User: The target is a bacterial ATP:cob(I)alamin adenosyltransferase.

Target sequence: MGNVVTKHSISSELAQKMIDQAVAKARQMGVAENIAILDDGGNLKAFSRMDGAPILSIEIAQNKAYTALFGVSTQDFFDFIQRDPSLLAGIPTLARVAAYGGGFPIKVGGEVVGAIGVSGAPTVQHDVDCAKAALALVPDAMRAE

Starting minibinder sequence: SDAEDKFLEAFAKFIAKYYARSKELRRFFGNPDRKISYERILRYLRENRSGIVDLIRIINEMHENGLMDPDADGEEVVQ

The two are predicted to dock like this:
């Protein structure tokens, strides 16, 4: 008689620490980023627009995070779709989807508890490096105790 | 390939976790009376690549409309 399910979602505290770490990395690299963190349900949990980050990538950062909720990085998603012309043509017609690097699921113990998306720097690799700096804060395993 | 398997398995897990009881997804899979299993979702994705676009579109529409399927959400809506 389970009328409810249990889901785990990123805490606001971890989300804010991840934002701060991504910003620190962007500053170290001399770039300005938009950094979005969504919870497991796709709702905005934390966001930072660094001074100088383009307004056009505010939505892109969020779309990268949203797409990563599907369970793989947005680069891995591009790697999947690039082999199929119908997907290459169809996926860009979808709202809220970004099929290029800078989006990552946030996983604890193999469970997706949220996602991060980064956009605004001159190259996708800058966005990826910022996201990975934030991901380094995430625990690798769910505590069994 | 590894990239294909990685995405399809991850996406099937995502759908099964959040949408397996959704009326929209049950209708999409032609089984309106019961939740859709991970294995059924994964098989569909492997056999119907273009259906991925349709599934993401349906998911996006559910998010935009704020659809709260009482069975999927455990009847916590008190409206």
């Amino acid at each position: 008689m389970g009328n409810v399910v249990t889901k785990h979602s990123i805490s606001s505290e971890l989300a804010q620490k991840m934002i701060d770490q991504a910003v620190a990395k962007a500053r170290q690299m001399g770039v300005a980023e938009n950094i979005a963190i969504l919870d497991d349900g796709g709702n905005l949990k934390a966001f930072s627009r660094m001074d100088g980050a383009p307004i056009l990538s505010i939505e892109i950062a969020q779309n990268k995070a949203y797409t990563a909720l599907f369970g793989v990085s947005t680069q891995d998603f591009f790697d999947f779709i690039q082999r199929d012309p119908s997907l290459l043509a169809g996926i860009p017609t979808l709202a809220r989807v970004a099929a290029y690097g800078g989006g990552f699921p946030i996983k604890v113990g193999g469970e997706v508890v949220g996602a991060i998306g980064v956009s605004g720097a001159p190259t996708v690799q800058h966005d990826v490096d910022c996201a990975k700096a934030a991901l380094a804060l995430v625990p690798d395993a769910m505590r069994a105790e | 390939s590894d990239a294909e398997d990685k995405f399809l398995e991850a996406f099937a897990k995502f759908i099964a976790k959040y949408y397996a009881r959704s009326k929209e997804l049950r209708r999409f899979f032609g089984n309106p009376d019961r939740k859709i299993s991970y294995e059924r979702i994964l098989r569909y994705l492997r056999e119907n690549r273009s259906g991925i676009v349709d599934l993401i579109r349906i998911i996006n529409e559910m998010h935009e409309n704020g659809l709260m399927d009482p069975d999927a959400d455990g009847e916590e809506v008190v409206q």

Expert: All structures here are computed rather than measured, as is every verdict on whether a mutation helps binding, hurts it or leaves it alone.

User: What does E4I+N60M+H63W+E76F do to the binder?

Expert: It is predicted to weaken binding greatly, leaving no reliable pose. In the starting design, the binder's Asn60 hydrogen-bonds to target Tyr66 and the backbone of Ala95, while binder His63 rests against that same tyrosine. Methionine cannot reproduce those bonds and tryptophan needs more room, though with four mutations the cause is uncertain.

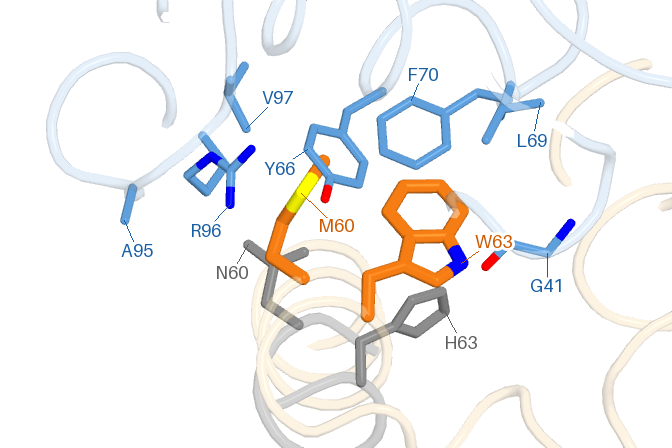
N60M and H63W near target Tyr66, Ala95 and Arg96, with old side chains gray, new ones orange and target residues blue. Here and below, any dashes link polar atoms that lie close in one sampled model; only those that persist from model to model count as bonds in the text.

User: How about E4Q+L8F+I59L?

Expert: Predicted binding falls sharply, and the binder has no dependable placement. Its Glu4 and Leu8 both lie against target Phe80 in the baseline, and its Ile59 grazes target Tyr66. Removing a charge, adding a ring and reshaping a branched side chain are modest changes, and the contacts do not reveal which matters.

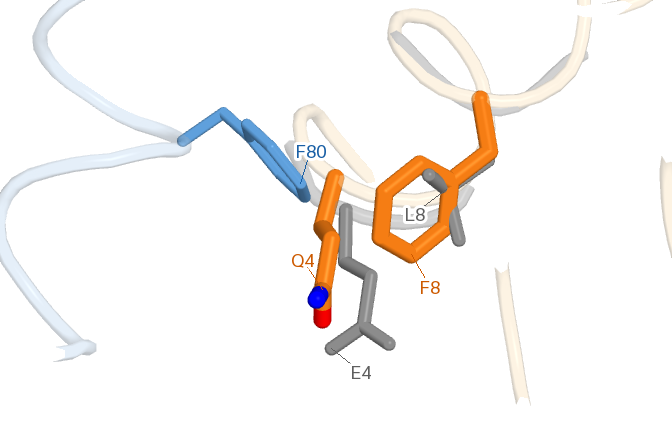
E4Q and L8F beside target Phe80, laid onto the earlier design's pose.

User: What happens with A3I+Y19H+P32K?

Expert: This design is predicted to strengthen binding and becomes the baseline. In the binder's first helix, Ala3 touches only target Asp79, whereas Ile3 reaches Asp76, Phe80 and Arg83. Binder Met68 also gains a backbone hydrogen bond to target Asn43, while binder Lys6 and Arg57 lose some packing. Extra nonpolar surface against the phenylalanine is a plausible benefit, but positions 19 and 32, which make no lasting target contact, could contribute indirectly.

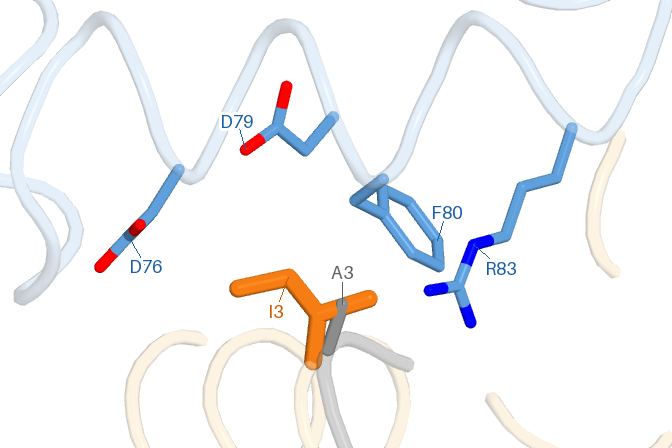
A3I with target Asp76, Asp79, Phe80 and Arg83.

User: And I56L+N60P+H63Q on that baseline?

Expert: A large loss of binding is predicted, with no trustworthy pose. All three sit in the binder's fourth helix. Ile56 packs against target Phe70 and Leu94, Asn60 bonds to target Tyr66 and Ala95, and His63 now bonds to target Gly42, Asn43 and Arg96. Proline may both distort the helix and break up this polar network, although its effect is not isolated.

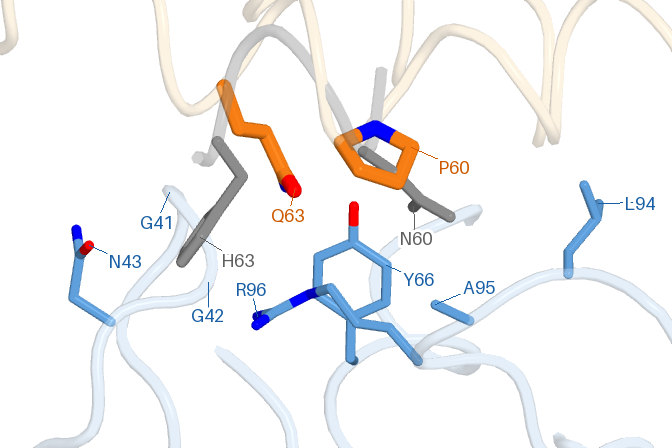
H63Q and N60P near target Gly42, Asn43, Tyr66 and Arg96, laid onto the earlier design's pose.

User: What about I3L+E4P+F14H+V53L?

Expert: These mutations are predicted to weaken binding severely, and the pose becomes uncertain. The binder's Phe14 normally covers target Leu69 and Phe70, a greasy surface that probably suits histidine less well. Binder Val53 fits against target Gly90, Ile91 and Leu94, where leucine might crowd. The other two mutations alter residues touching target Phe80, so there are several suspects.

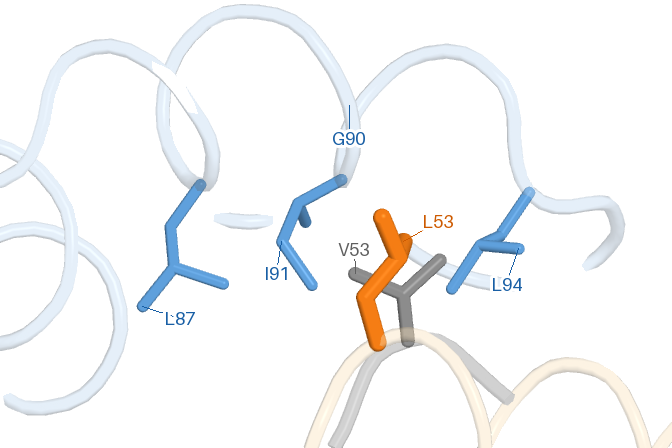
V53L among target Leu87, Gly90, Ile91 and Leu94.

User: Does K35H alone make a difference?

Expert: Predicted binding is essentially unchanged, so the baseline stays. Lys35, in the binder's third helix, only brushes target Asn3, and histidine makes no persistent contact. The backbone bond from binder Met68 to target Asn43 also disappears, suggesting that neither interaction contributes much.

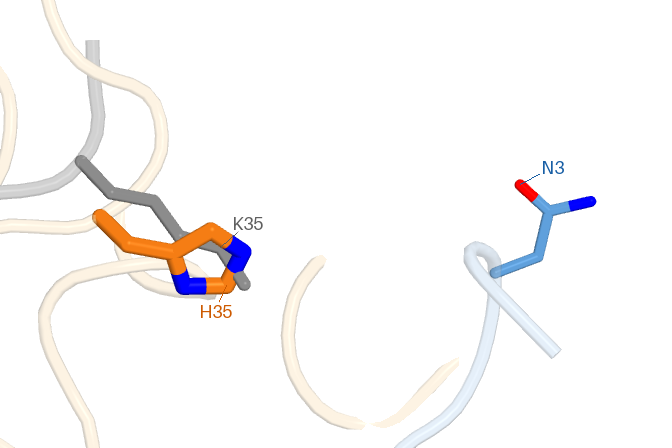
K35H beside target Asn3.

User: How does F11L+F14Q+R49K fare?

Expert: It is predicted to weaken binding drastically, with no convincing arrangement of the complex. The binder's Phe11 and Phe14 both press on target Phe70, and Phe14 also meets target Leu69. A smaller leucine and a polar glutamine would plausibly cover that patch poorly. Binder Arg49 only skims target Asp84 and Leu87 here, but its replacement cannot be ruled out.

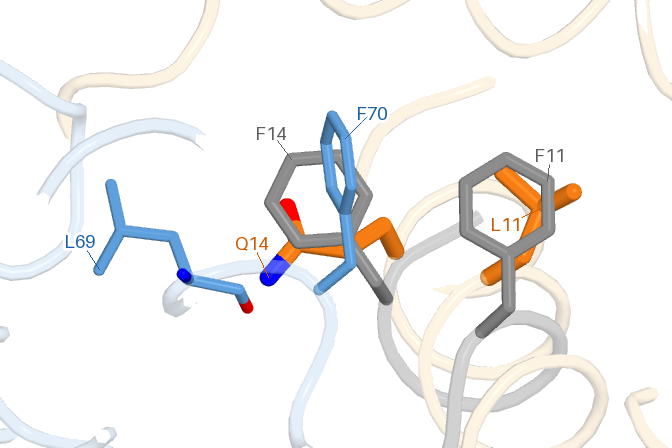
F14Q and F11L near target Leu69 and Phe70, laid onto the earlier design's pose.

User: What does F7I do by itself?

Expert: Binding is predicted to be much weaker. The binder's Phe7 lies against target Val72, Phe77 and Phe80, and isoleucine still touches all three, plus Asp76. Elsewhere, binder His63 loses its contacts with target Gly42, while binder Arg49 gains a salt bridge to target Asp84. Touching the same neighbors is apparently not enough: a flat ring probably fits these aromatic residues better than a branched chain does.

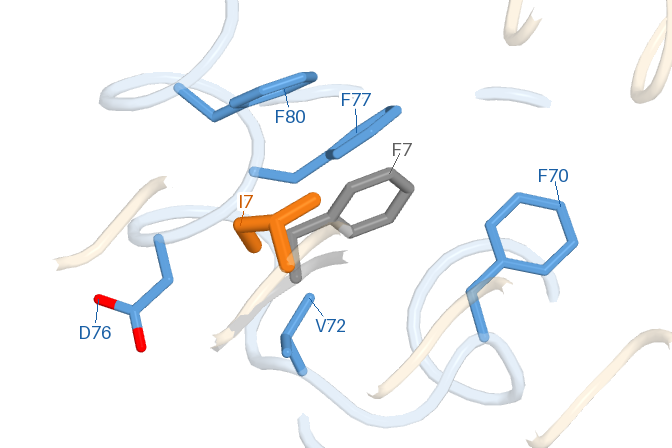
F7I with target Phe70, Val72, Asp76, Phe77 and Phe80.

User: And I56R?

Expert: This one mutation is predicted to weaken binding heavily and leaves the pose unresolved. The binder's Ile56 nestles against target Phe70 and Leu94. Arginine would bring a long, charged side chain into that hydrophobic spot, likely giving up contact with water without finding a compensating partner.

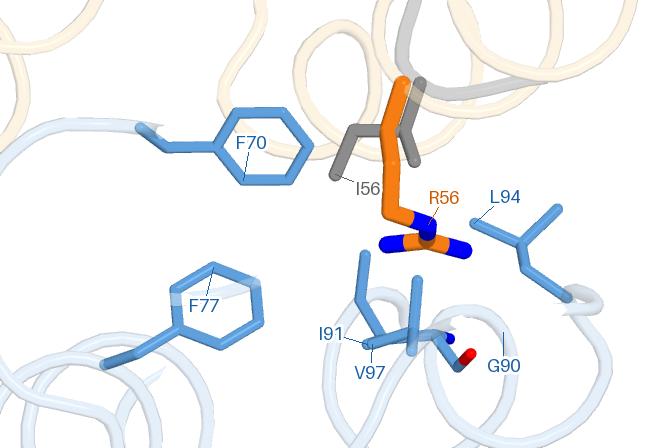
I56R near target Phe70, Phe77, Ile91 and Leu94, laid onto the earlier design's pose.

User: What is the effect of K6P?

Expert: The prediction is a steep drop in binding, without a credible pose. The binder's Lys6 leans on target Val72 and forms a salt bridge with target Asp76. Proline removes the charge and lacks the backbone NH used in helical hydrogen bonding, so it may also unsettle the turn leading to binder Phe7.

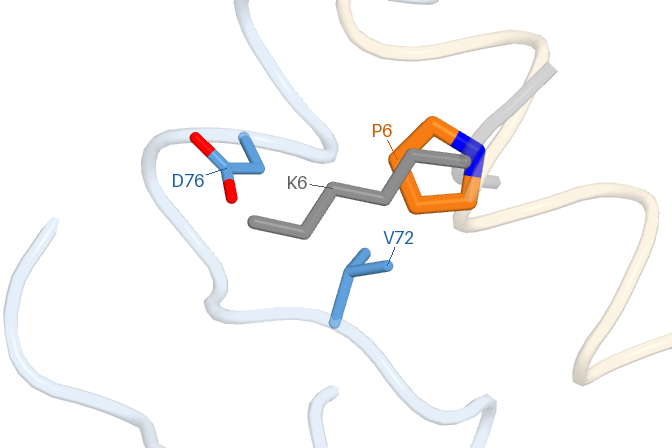
K6P near target Val72 and Asp76, laid onto the earlier design's pose.

User: How about F11Y+R49K+D69E?

Expert: Together they are predicted to weaken binding substantially, and no pose is well supported. Tyrosine adds a hydroxyl to binder Phe11, which sits on target Phe70, where a polar group may be hard to accommodate. The binder's Arg49 and Asp69 have only glancing contacts, the latter with target Asn43. Still, R49K appears in both designs that alter position 11, so their effects cannot be separated.

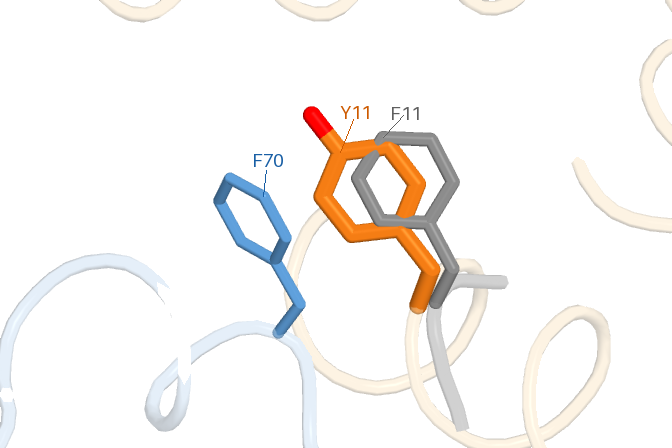
F11Y beside target Phe70.

User: What comes of R57Q?

Expert: It is predicted to strengthen binding, and the baseline now carries it. Arginine and glutamine at this position in the binder's fourth helix both just graze target Leu94. The new contacts arise elsewhere, between binder Ile3 and target Asp79 and between binder Arg49 and target Phe80. A small shift in seating is possible, but the local contacts do not explain the gain.

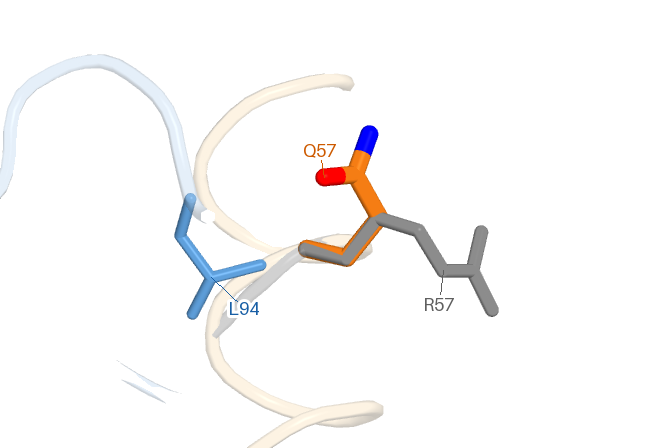
R57Q beside target Leu94.

User: What about A10M+Y18N+R21E?

Expert: Much weaker binding is predicted, with the binder's placement in doubt. Its Ala10 sits against target Gly71, probably leaving little room for methionine. Its Tyr18 hydrogen-bonds to target Asp40, which the shorter asparagine may not reach. R21E would replace a like-charge pairing with target Lys7 by an attractive one, but any benefit is hidden in this combination.

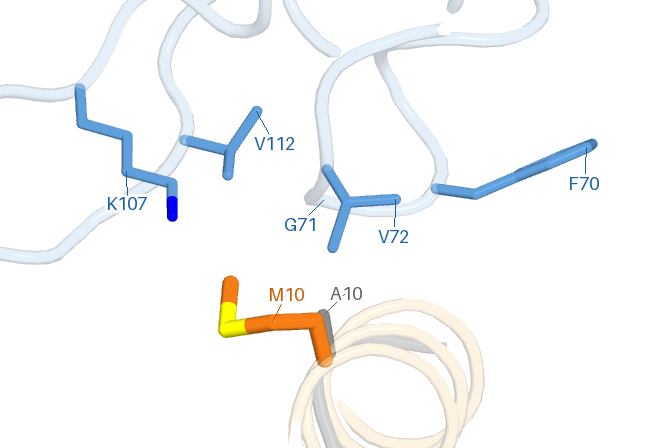
A10M near target Phe70, Gly71, Val72 and Val112.

User: And F7Y+K17L+Y18F+D69L?

Expert: This design is predicted to weaken binding greatly and yields no reliable pose. In the baseline, target Asp40 takes a salt bridge from binder Lys17 and a hydrogen bond from binder Tyr18, and leucine and phenylalanine can supply neither. F7Y also brings a hydroxyl toward target Val72, Phe77 and Phe80. Either change in polarity could be costly.

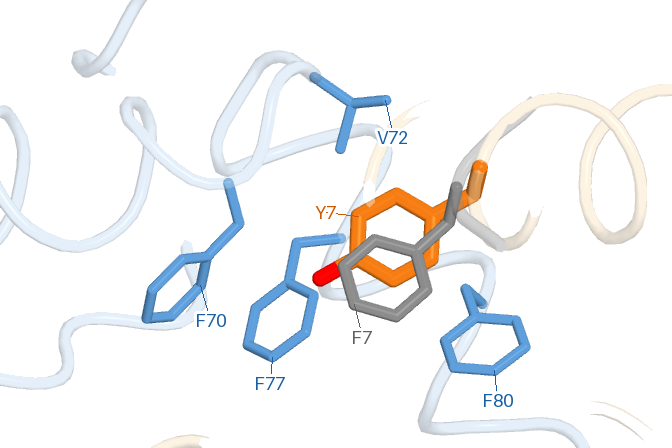
F7Y among target Phe70, Val72, Phe77 and Phe80, laid onto the earlier design's pose.

User: How does K6R+F14M+R49I turn out?

Expert: Predicted binding drops a long way, and the pose is again uncertain. Arginine keeps the charge that binder Lys6 offers target Asp76, though in a bulkier form. F14M takes a ring away from target Leu69 and Phe70. R49I removes the salt bridge that binder Arg49 makes with target Asp84 in this baseline. Their individual costs are unknown.

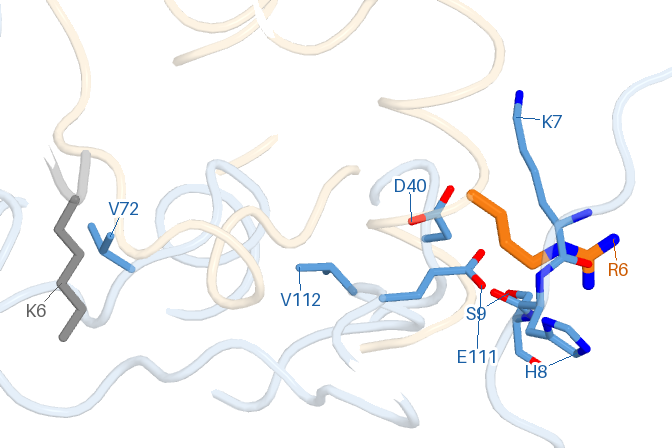
K6R with target residues including Lys7, Asp40 and Val72, laid onto the earlier design's pose.

User: What does F7Y+Y18V+D69E+E75P do?

Expert: It is predicted to weaken binding sharply, with no dependable pose. Valine cannot make binder Tyr18's hydrogen bond to target Asp40, and F7Y again adds polarity beside target Phe77 and Phe80. The binder's loop residues Asp69 and Glu75 have little or no target contact. Both F7Y designs also alter positions 18 and 69, so the added hydroxyl remains only a suspect.

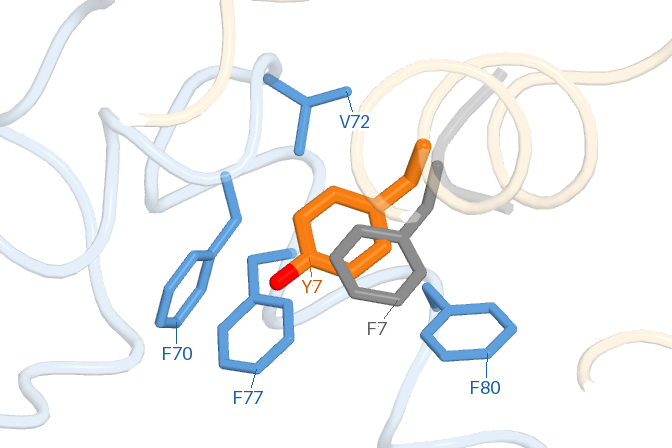
F7Y near target Phe70, Val72, Phe77 and Phe80, laid onto the earlier design's pose.

User: And L8F+I36T+Q57R+I59L?

Expert: This combination is predicted to strengthen binding and becomes the baseline. The binder's Phe8 packs on target Phe80 as leucine does, perhaps adding a favorable meeting of rings. Binder Leu59 only brushes target Tyr66 and Phe70, loosening isoleucine's contact with the latter. The restored Arg57 still grazes target Leu94, and binder position 36 stays off the interface.

Elsewhere, binder Phe7 gains packing on target Phe70 and binder Tyr18 on target Asp40 and Gly41, while binder Ile3, Arg49 and Ile52 each lose a contact. No mutation can be credited alone. L8F and I59L also appear in the much weaker design with E4Q, which casts suspicion on E4Q, although the backgrounds differ.

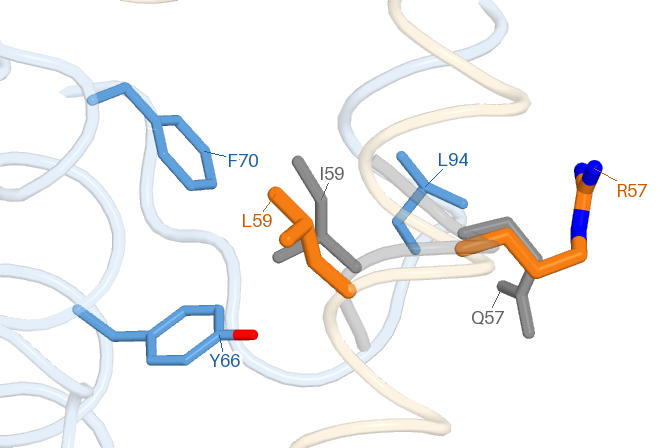
I59L and Q57R near target Tyr66, Phe70 and Leu94.

User: Which design is best overall?

Expert: That last one, which carries A3I+L8F+Y19H+P32K+I36T+I59L relative to the start. It is predicted to bind far more strongly than the starting design, and its modelled interface is well defined.

Final sequence: SDIEDKFFEAFAKFIAKYHARSKELRRFFGNKDRKTSYERILRYLRENRSGIVDLIRILNEMHENGLMDPDADGEEVVQ

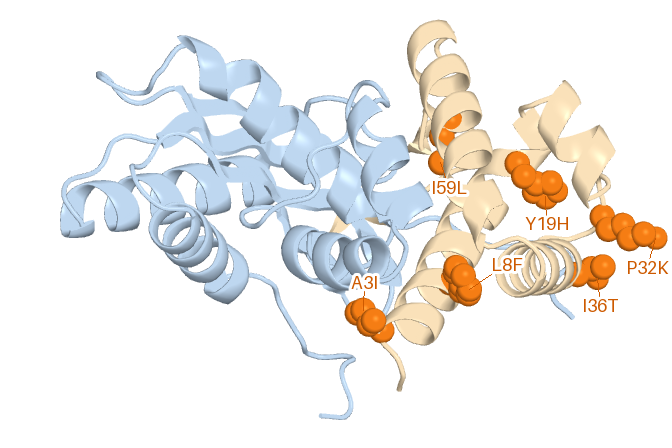
The whole final complex, with the target pale blue, the binder pale orange and side chains that differ from the start as orange spheres.

User: What does this target want from a binder?

Expert: The predictions favor hydrophobic side chains from two binder helices covering the target's Leu69, Phe70, Phe77, Phe80, Ile91 and Leu94. Single mutations give the clearest support for the binder's aromatic Phe7 and nonpolar Ile56. Its Phe11, Phe14 and Val53 extend that surface, with Ile3 and Phe8 against target Phe80, though these are only changed in combinations.

Around this core, the favored designs keep matched polar partners: binder Lys6 with target Asp76, binder Lys17 and Tyr18 with target Asp40, and binder Arg49 with target Asp84. Binder Asn60 and His63 provide hydrogen bonds around target Tyr66, Asn43 and Arg96. Position 10 probably needs to stay small, while binder positions 35 and 57 tolerate the swaps tried.

The predictions argue against proline in the contacting helices, charge in the hydrophobic patch, replacing the core phenylalanines, and stripping away the polar groups that meet the target's aspartates.